# Reading an antibody interface on a Bacillales sulfurtransferase

Let us begin with a lysine. It sat in the last helix of our target, a rhodanese-related sulfurtransferase from Bacillales, and offered its positive charge to the light chain of an antibody Fv.

The target sequence, possibly one domain of the protein: MDILNWLEHWFHNNCNGDWEHCHGIRIGTLDNPGWCVEISLFETYLEDSPFRNVKIERSNDDWIHCTAEDNVFKGYGGVKNLEEILNIFRKWASG

The starting antibody: VH: EVQLVESGGGLVQPGRSLRLSCTTSGFKFNYRALSWFRQAPGKGLEWVGFIEPEVVGATAEYAAFVKGRFTISRDDSRSIAYLQMTSLKPEDTAVYYCSRYRYGPVPKSYWGQGTLVTVSS VL: DILMTQTPLSLSVTPGQPASISCKSSQSLLDLTAIIDLYWYLQKPGQSPQLLIYEVSNRASGVPERFSGSGSGTDFTLKIRRVEAEDVGVYYCMQDSLLPYTFGQGTKVEIK

Computed backbone of the complex, before any changes:
Amino acid sequence: MDILNWLEHWFHNNCNGDWEHCHGIRIGTLDNPGWCVEISLFETYLEDSPFRNVKIERSNDDWIHCTAEDNVFKGYGGVKNLEEILNIFRKWASG
Amino acid sequence: EVQLVESGGGLVQPGRSLRLSCTTSGFKFNYRALSWFRQAPGKGLEWVGFIEPEVVGATAEYAAFVKGRFTISRDDSRSIAYLQMTSLKPEDTAVYYCSRYRYGPVPKSYWGQGTLVTVSS
Amino acid sequence: DILMTQTPLSLSVTPGQPASISCKSSQSLLDLTAIIDLYWYLQKPGQSPQLLIYEVSNRASGVPERFSGSGSGTDFTLKIRRVEAEDVGVYYCMQDSLLPYTFGQGTKVEIK
């Protein structure tokens, strides 16, 4: 299953008429340029789950920084790193 | 207490099929990936494949040597994973293990005791 | 597929002496974490495998401090500072950075 279909399934599983309005998923761009990914973990099975922070720096345009502080997964990266950020989340979320 | 128990092993003839089961307890199976490994007698460990939870699409991945012949499935309501083996070959003879891949504050692997599959004429 | 090569394949150690096991990957391990997803397992005689080290150098829960892991890129090492009788068995490295996941051939550790 490709990463976008996986993310759609994960998102759908957490939709209950309330979570998606109060929390949800945000994917946007950075001015640097790059990507930011924020996924609320509140009221999901990942709430309070441990996450080992990720910091990968391969070049100015190829980097990733992921944390899961305060029940929000936050992934930041360079212009070509969106899929890598999402795959970090997938691997962690499936355990 | 986390437990994984493999069953369904035995002697089968080449070309036949066999289904292994992994019965789990002591953790929330419906949120966890489950992996299969094998070990031929006197040989090393090999990864067979894994399957993700049903709630995220039950995606499975396989080692090249079993792709197309083995299928991993799961029944999350019963906390059971399966390994369906078809077109069995003598080189598939091994102890088969199921294992819950890392989760928690410190990664810890949980393995069953294994079930022996012997493929012989 | 990434080939994991262990050396030595067999090791005889006097109790209380150090032991060192090498694991080399056929290509540099790419990783979705800050470090490489490289594991060390011990399989004691007649038992299922148990995790010793994850992410190259982190000890799993309950693993004695005499075990340590190190390395990067293609070269990884497991060290046992002072081997004890309970450390007998076969040690495996494993990578899960890239599919398919692969193990080394194993290193059998025996007491002299």

Every statement here about binding came from a computed assessment of the interface, and the structures too were predicted rather than measured. Numbering runs sequentially along each chain shown, without an antibody numbering scheme.

That lysine, target Lys91, formed salt bridges with light-chain Asp37 and Asp96. Next door, target Arg90 paired with heavy-chain Glu52, while heavy-chain Tyr31 and Val56 rested against aromatic side chains of the target. From here a script chose substitutions, and each candidate was built on, and compared with, the best design so far, which we will call the current lead.

## Heavy-chain Glu52Asp

With heavy-chain Glu52Asp in CDR-H2, the candidate was predicted to bind far worse. Besides its salt bridge to target Arg90, the glutamate had lain against target Ser94 and hydrogen-bonded to it. With aspartate, the antibody could not be placed reliably. The charge was the same and the side chain just one carbon shorter, which suggested that reach mattered. The starting design remained the current lead.

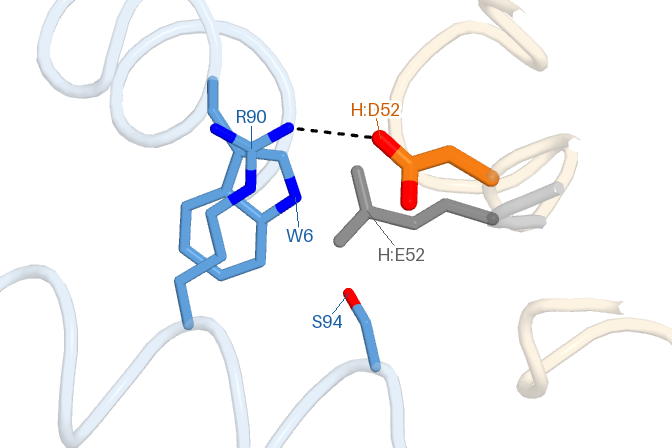
Heavy-chain Glu52Asp, with the old side chain in gray, the new one in orange, and target Trp6, Arg90 and Ser94 in blue. Here and below, any dashes link polar atoms that lie close in one sampled model; only those that persist from model to model count as bonds in the text.

## Light-chain Leu32Lys

Light-chain Leu32Lys, in CDR-L1, weakened predicted binding and was dropped. The leucine had only grazed target Glu84. You might expect a lysine to welcome an acidic neighbour, but no dependable arrangement of the complex emerged, so the contacts could not explain the loss.

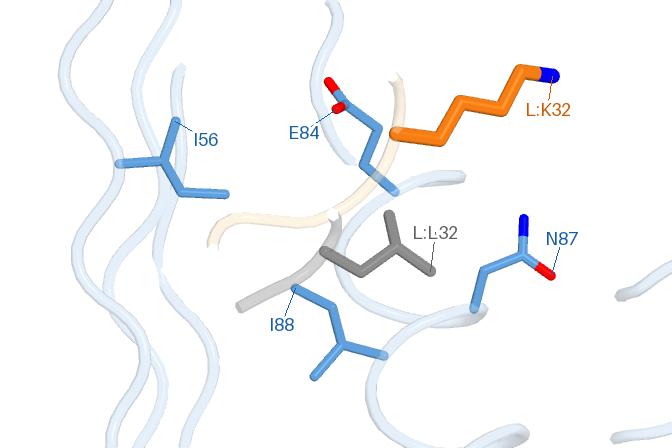
Light-chain Leu32Lys, laid onto the earlier design's pose, near target Ile56, Glu84, Asn87 and Ile88.

## Heavy-chain Val55Met and light-chain Asp37Glu

This candidate combined heavy-chain Val55Met in CDR-H2 with light-chain Asp37Glu in CDR-L1, and computed binding went up. Valine had touched target Asn13; the longer, flexible methionine kept that contact and also reached target Tyr45. On the light chain, glutamate preserved the salt bridge to target Lys91. The added packing was a plausible reason for the gain, although neither substitution was tested alone. Both entered the current lead.

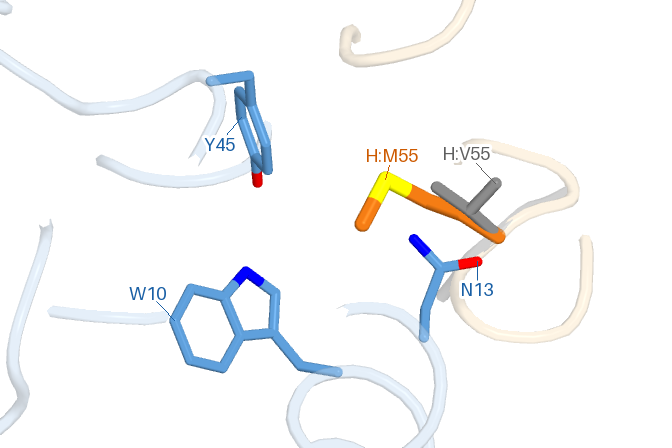
Heavy-chain Val55Met beside target Trp10, Asn13 and Tyr45.

## Heavy-chain Tyr103Asp

In CDR-H3, heavy-chain Tyr103Asp was predicted to be damaging. The tyrosine had lain against target Lys91, Trp92 and Gly95, whereas aspartate found no lasting partner. Hydrogen bonds from heavy-chain Arg32 and Arg100 to the backbone of target Gly95 disappeared too, and heavy-chain Arg102 came up against the like charge of target Lys91. A broad ring apparently suited this surface better than a small acid, even with a lysine nearby. The current lead kept its tyrosine.

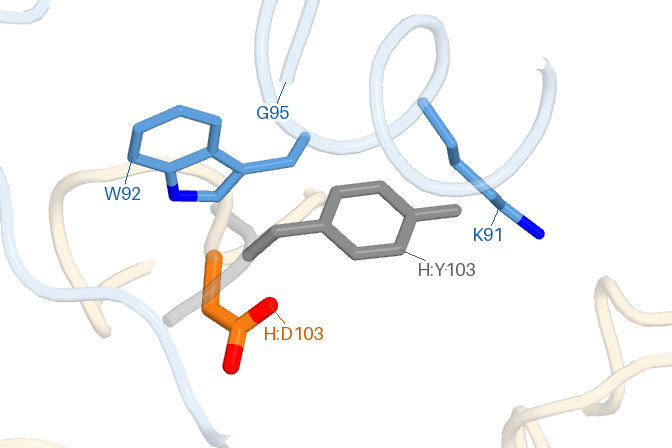
Heavy-chain Tyr103Asp with target Lys91, Trp92 and Gly95.

## Heavy-chain Gly104Arg and light-chain Thr33Trp

When heavy-chain Gly104Arg in CDR-H3 was paired with light-chain Thr33Trp in CDR-L1, predicted binding was weaker. Both original residues had made only glancing contact. The tryptophan now covered target Glu83, Glu84 and Asn87, but the arginine brought positive charge close to target Arg52, and heavy-chain Tyr103 lost its hold on target Lys91, Trp92 and Gly95. Repulsion or added bulk may have displaced the loop. Neither substitution was kept.

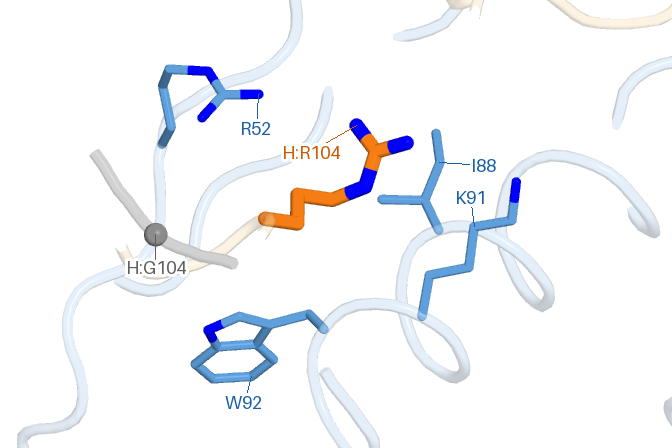
Heavy-chain Gly104Arg, with the old binder laid onto the new pose, near target Arg52, Ile88, Lys91 and Trp92.

## Heavy-chain Tyr31Ala and Val56Thr

Heavy-chain Tyr31Ala in CDR-H1 and Val56Thr in CDR-H2 together sent computed binding down. Their partners did not change: position 31 still met target Tyr45, and position 56 still met target Trp6 and Trp10. But alanine offers much less surface than tyrosine, and threonine puts a hydroxyl where valine has a methyl group. Either could have made poorer packing against those rings, and the pair was set aside.

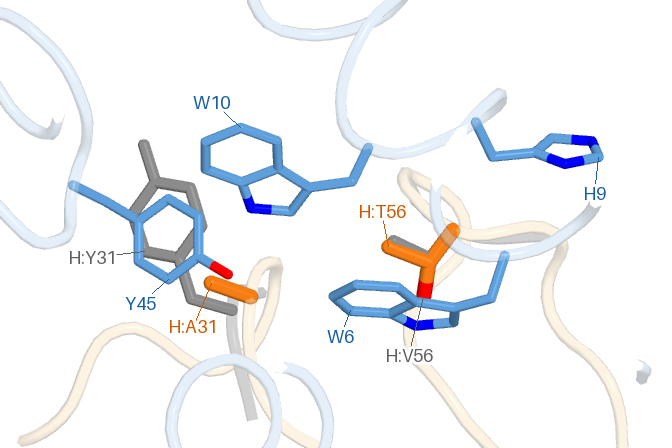
Heavy-chain Val56Thr and Tyr31Ala with target Trp6, His9, Trp10 and Tyr45.

## Light-chain Leu30Ser

Light-chain Leu30Ser, in CDR-L1, was predicted to be advantageous. Neither leucine nor serine touched the target consistently in this comparison. Further along the loop, however, light-chain Ala34 and Ile35 gained contact with target Ile56. The effect therefore seemed indirect, with a small polar residue perhaps letting the loop settle differently. This candidate became the current lead.

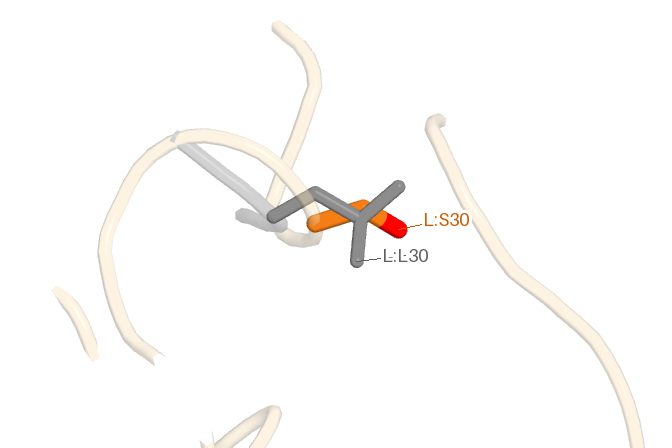
Light-chain Leu30Ser, with no target residue close enough to be drawn.

## Heavy-chain Tyr31Arg

The candidate carrying heavy-chain Tyr31Arg was predicted to bind much worse and was discarded. Tyrosine had leaned on target Tyr45; with arginine, the modelled complex was too uncertain to read. A flexible, charged side chain was probably a poor replacement for a ring at this aromatic contact.

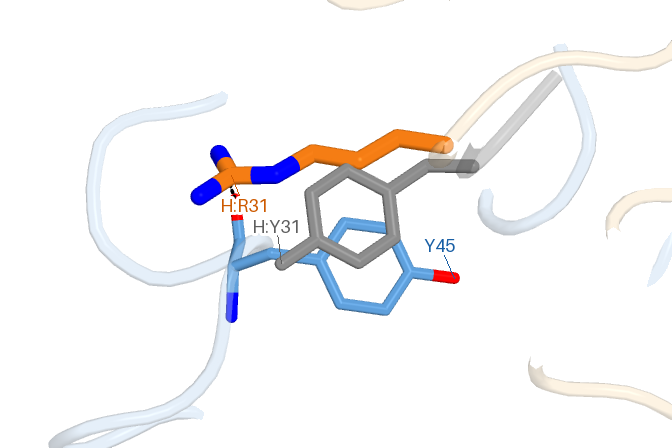
Heavy-chain Tyr31Arg next to target Tyr45.

## Heavy-chain Tyr103Phe and Pro107Gly

With heavy-chain Tyr103Phe and Pro107Gly, both in CDR-H3, computed binding went down sharply. The ring at position 103 stayed on target Lys91 but traded target Trp92 and Gly95 for Arg90 and Ser94. Glycine gave up the proline's contact with target Arg52, and heavy-chain Arg32 and Arg100 lost hydrogen bonds to the target backbone. The missing hydroxyl, a floppier loop, or both might have been responsible. The current lead stood.

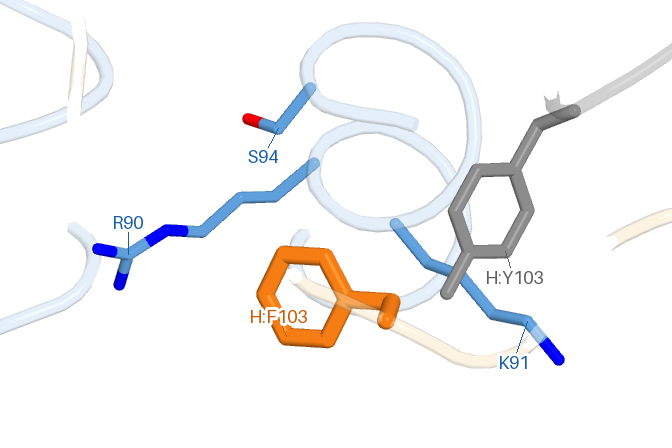
Heavy-chain Tyr103Phe, with the old binder laid onto the new pose, beside target Arg90, Lys91 and Ser94.

## Light-chain Ala34Gln

Light-chain Ala34Gln, in CDR-L1, gave weaker predicted binding. Alanine had touched target Ile56 and Ile64, with a backbone hydrogen bond to target Glu84. Glutamine retained all that, added packing against target Arg58 and Glu84, and hydrogen-bonded to target Asp62. So the contacts alone did not explain the result. Perhaps stripping water from an amide beside those isoleucines cost more than the new bonds repaid. The substitution was not carried forward.

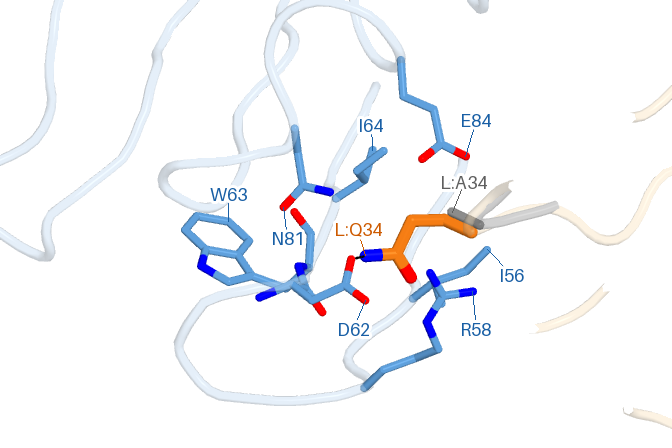
Light-chain Ala34Gln among target Ile56, Arg58, Asp62, Trp63, Ile64 and Glu84.

## Heavy-chain Pro105Glu and light-chain Ala34Leu

Heavy-chain Pro105Glu in CDR-H3 came with light-chain Ala34Leu, and the candidate was predicted to bind better. Leucine kept the alanine's contacts and extended to target Arg58, Asp62 and Trp63, while its light-chain neighbours Thr33 and Ile35 engaged target Glu84. The new glutamate merely brushed target Pro50, Phe51 and Arg52, where proline had sat against Pro50.

A larger nonpolar side chain in this partly hydrophobic patch was an attractive explanation, and it fitted the glutamine result, but the pairing left the credit unresolved. Both substitutions joined the current lead.

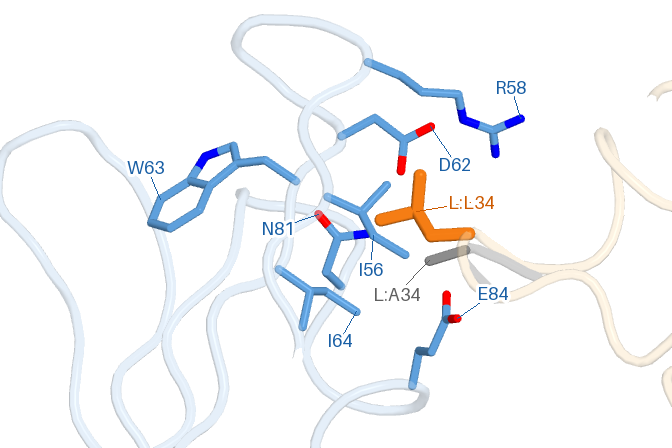
Light-chain Ala34Leu among target Ile56, Arg58, Asp62, Trp63, Ile64 and Glu84.

## Heavy-chain Arg32His and Pro53Leu

Heavy-chain Arg32His in CDR-H1, together with Pro53Leu in CDR-H2, was predicted to be severely damaging. The arginine had hydrogen-bonded to the backbone of target Gly95, and the proline had lightly touched target Ser94. The candidate yielded no trustworthy placement. Histidine may have been too short, or losing proline may have reshaped its loop. Neither was retained.

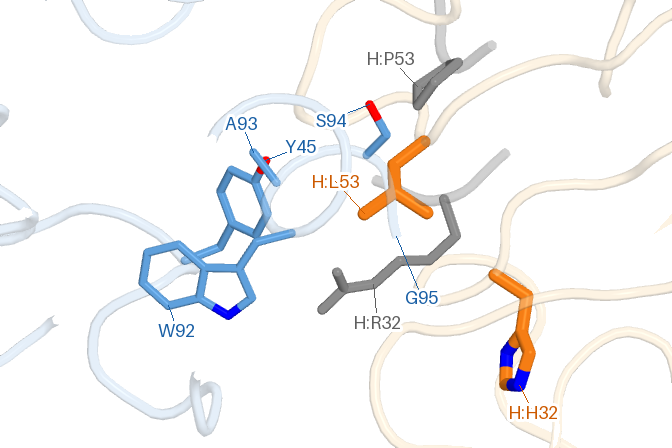
Heavy-chain Pro53Leu and Arg32His near target Tyr45, Trp92, Ala93, Ser94 and Gly95.

## Heavy-chain Arg100Phe and Gly104Leu

After heavy-chain Arg100Phe and Gly104Leu in CDR-H3, computed binding went down. Phenylalanine rested on target Gly95 but could not donate the hydrogen bond that arginine had made to its backbone. Leucine, for all its extra bulk, only skimmed target Arg52, much as glycine had. The candidate seemed to have surrendered a polar anchor for little return, and the current lead was unchanged.

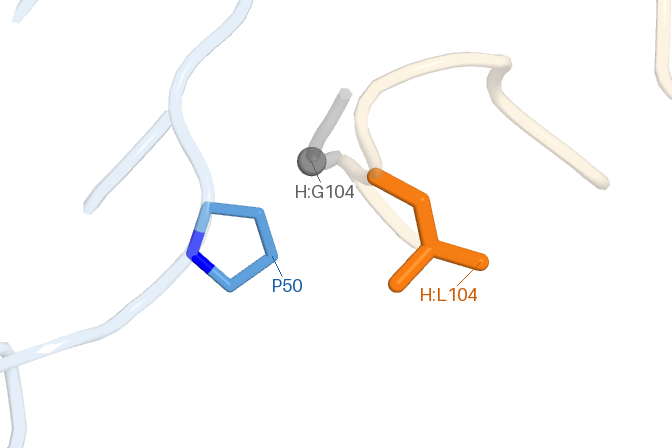
Heavy-chain Gly104Leu near target Pro50.

## Heavy-chain Arg32His and Ala33Leu

With the adjacent CDR-H1 substitutions heavy-chain Arg32His and Ala33Leu, predicted binding was far weaker. Histidine lost the arginine's bond to target Gly95, and leucine lost the alanine's backbone-to-backbone bond with target Ser94. The antibody shifted, gaining some CDR-H2 contacts while heavy-chain Arg100 also let go of target Gly95. Leucine may have been too bulky for so close an approach, though its effect could not be separated from the histidine's. Both were dropped.

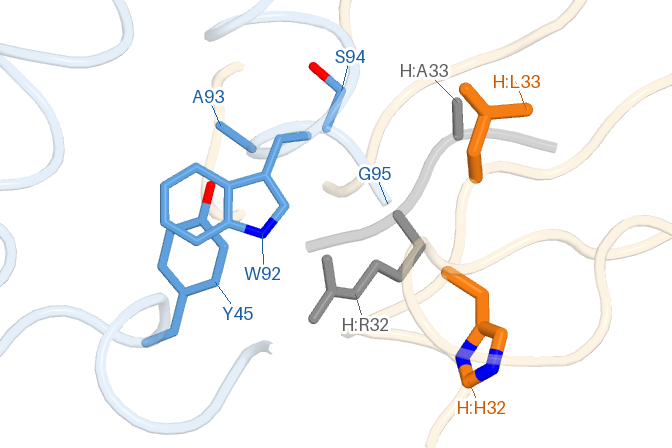
Heavy-chain Arg32His and Ala33Leu with target Tyr45, Trp92, Ala93, Ser94 and Gly95.

## Heavy-chain Tyr31Ser and Arg32Gln

The candidate with heavy-chain Tyr31Ser and Arg32Gln was predicted to bind worse. Serine still touched target Tyr45, and glutamine preserved the hydrogen bond to target Gly95. Yet heavy-chain Arg100 lost its own bond to that glycine, and heavy-chain Val56 left target His9. The smaller surface at position 31 or the missing charge at position 32 could have loosened the region. The current lead stayed as it was.

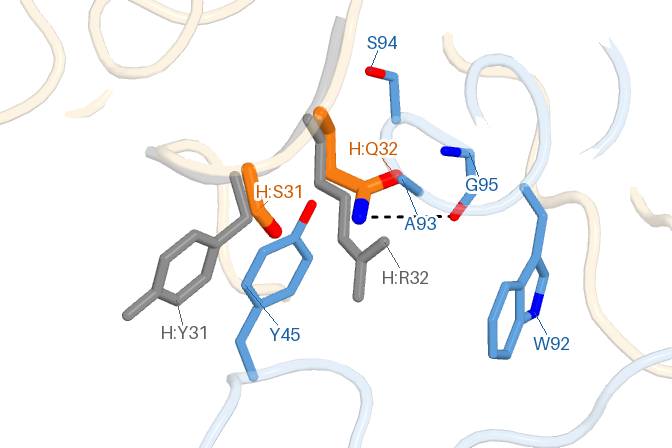
Heavy-chain Arg32Gln and Tyr31Ser with target Tyr45, Trp92, Ala93, Ser94 and Gly95.

## What this target asked of a binder

The best design overall carried heavy-chain Val55Met and Pro105Glu with light-chain Leu30Ser, Ala34Leu and Asp37Glu. It was predicted to bind far better than the start, with moderate confidence in its modelled interface.

Its sequence: VH: EVQLVESGGGLVQPGRSLRLSCTTSGFKFNYRALSWFRQAPGKGLEWVGFIEPEMVGATAEYAAFVKGRFTISRDDSRSIAYLQMTSLKPEDTAVYYCSRYRYGEVPKSYWGQGTLVTVSS VL: DILMTQTPLSLSVTPGQPASISCKSSQSLSDLTLIIELYWYLQKPGQSPQLLIYEVSNRASGVPERFSGSGSGTDFTLKIRRVEAEDVGVYYCMQDSLLPYTFGQGTKVEIK

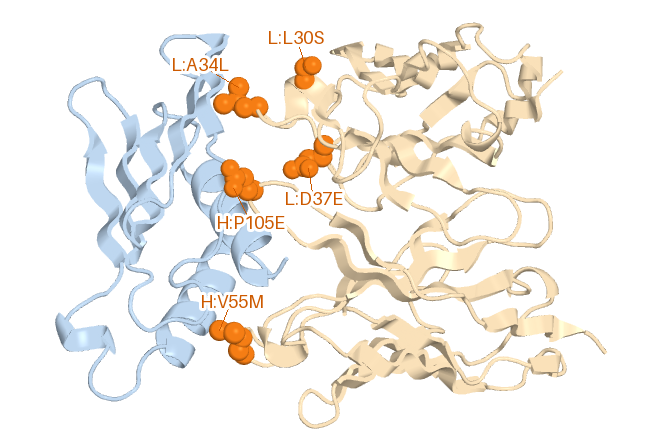
The whole final complex, with the target in pale blue, the binder in pale orange, and side chains that differ from the start as orange spheres.

So what should we take home? The predictions favored acids facing the target's basic residues: heavy-chain Glu52 at Arg90, where glutamate's length seemed important, light-chain Glu37 at Lys91, and light-chain Glu55 at Arg52. Around target Ser94 and Gly95, they favored the long hydrogen-bond donors of heavy-chain Arg32 and Arg100, a small heavy-chain Ala33, and the ring of heavy-chain Tyr103.

Elsewhere they favored aromatic or nonpolar packing: heavy-chain Tyr31, Met55 and Val56 across target Tyr45, Trp10 and Trp6, and light-chain Leu34 against target Ile56 and Ile64, with a small serine at light-chain position 30. Several of these preferences rested on paired substitutions and remained tentative.

The predictions argued against swapping the contacting tyrosines for charged residues, placing a polar amide at light-chain position 34, and, less certainly, adding bulk at heavy-chain positions 33 and 104 or positive charge beside target Arg52.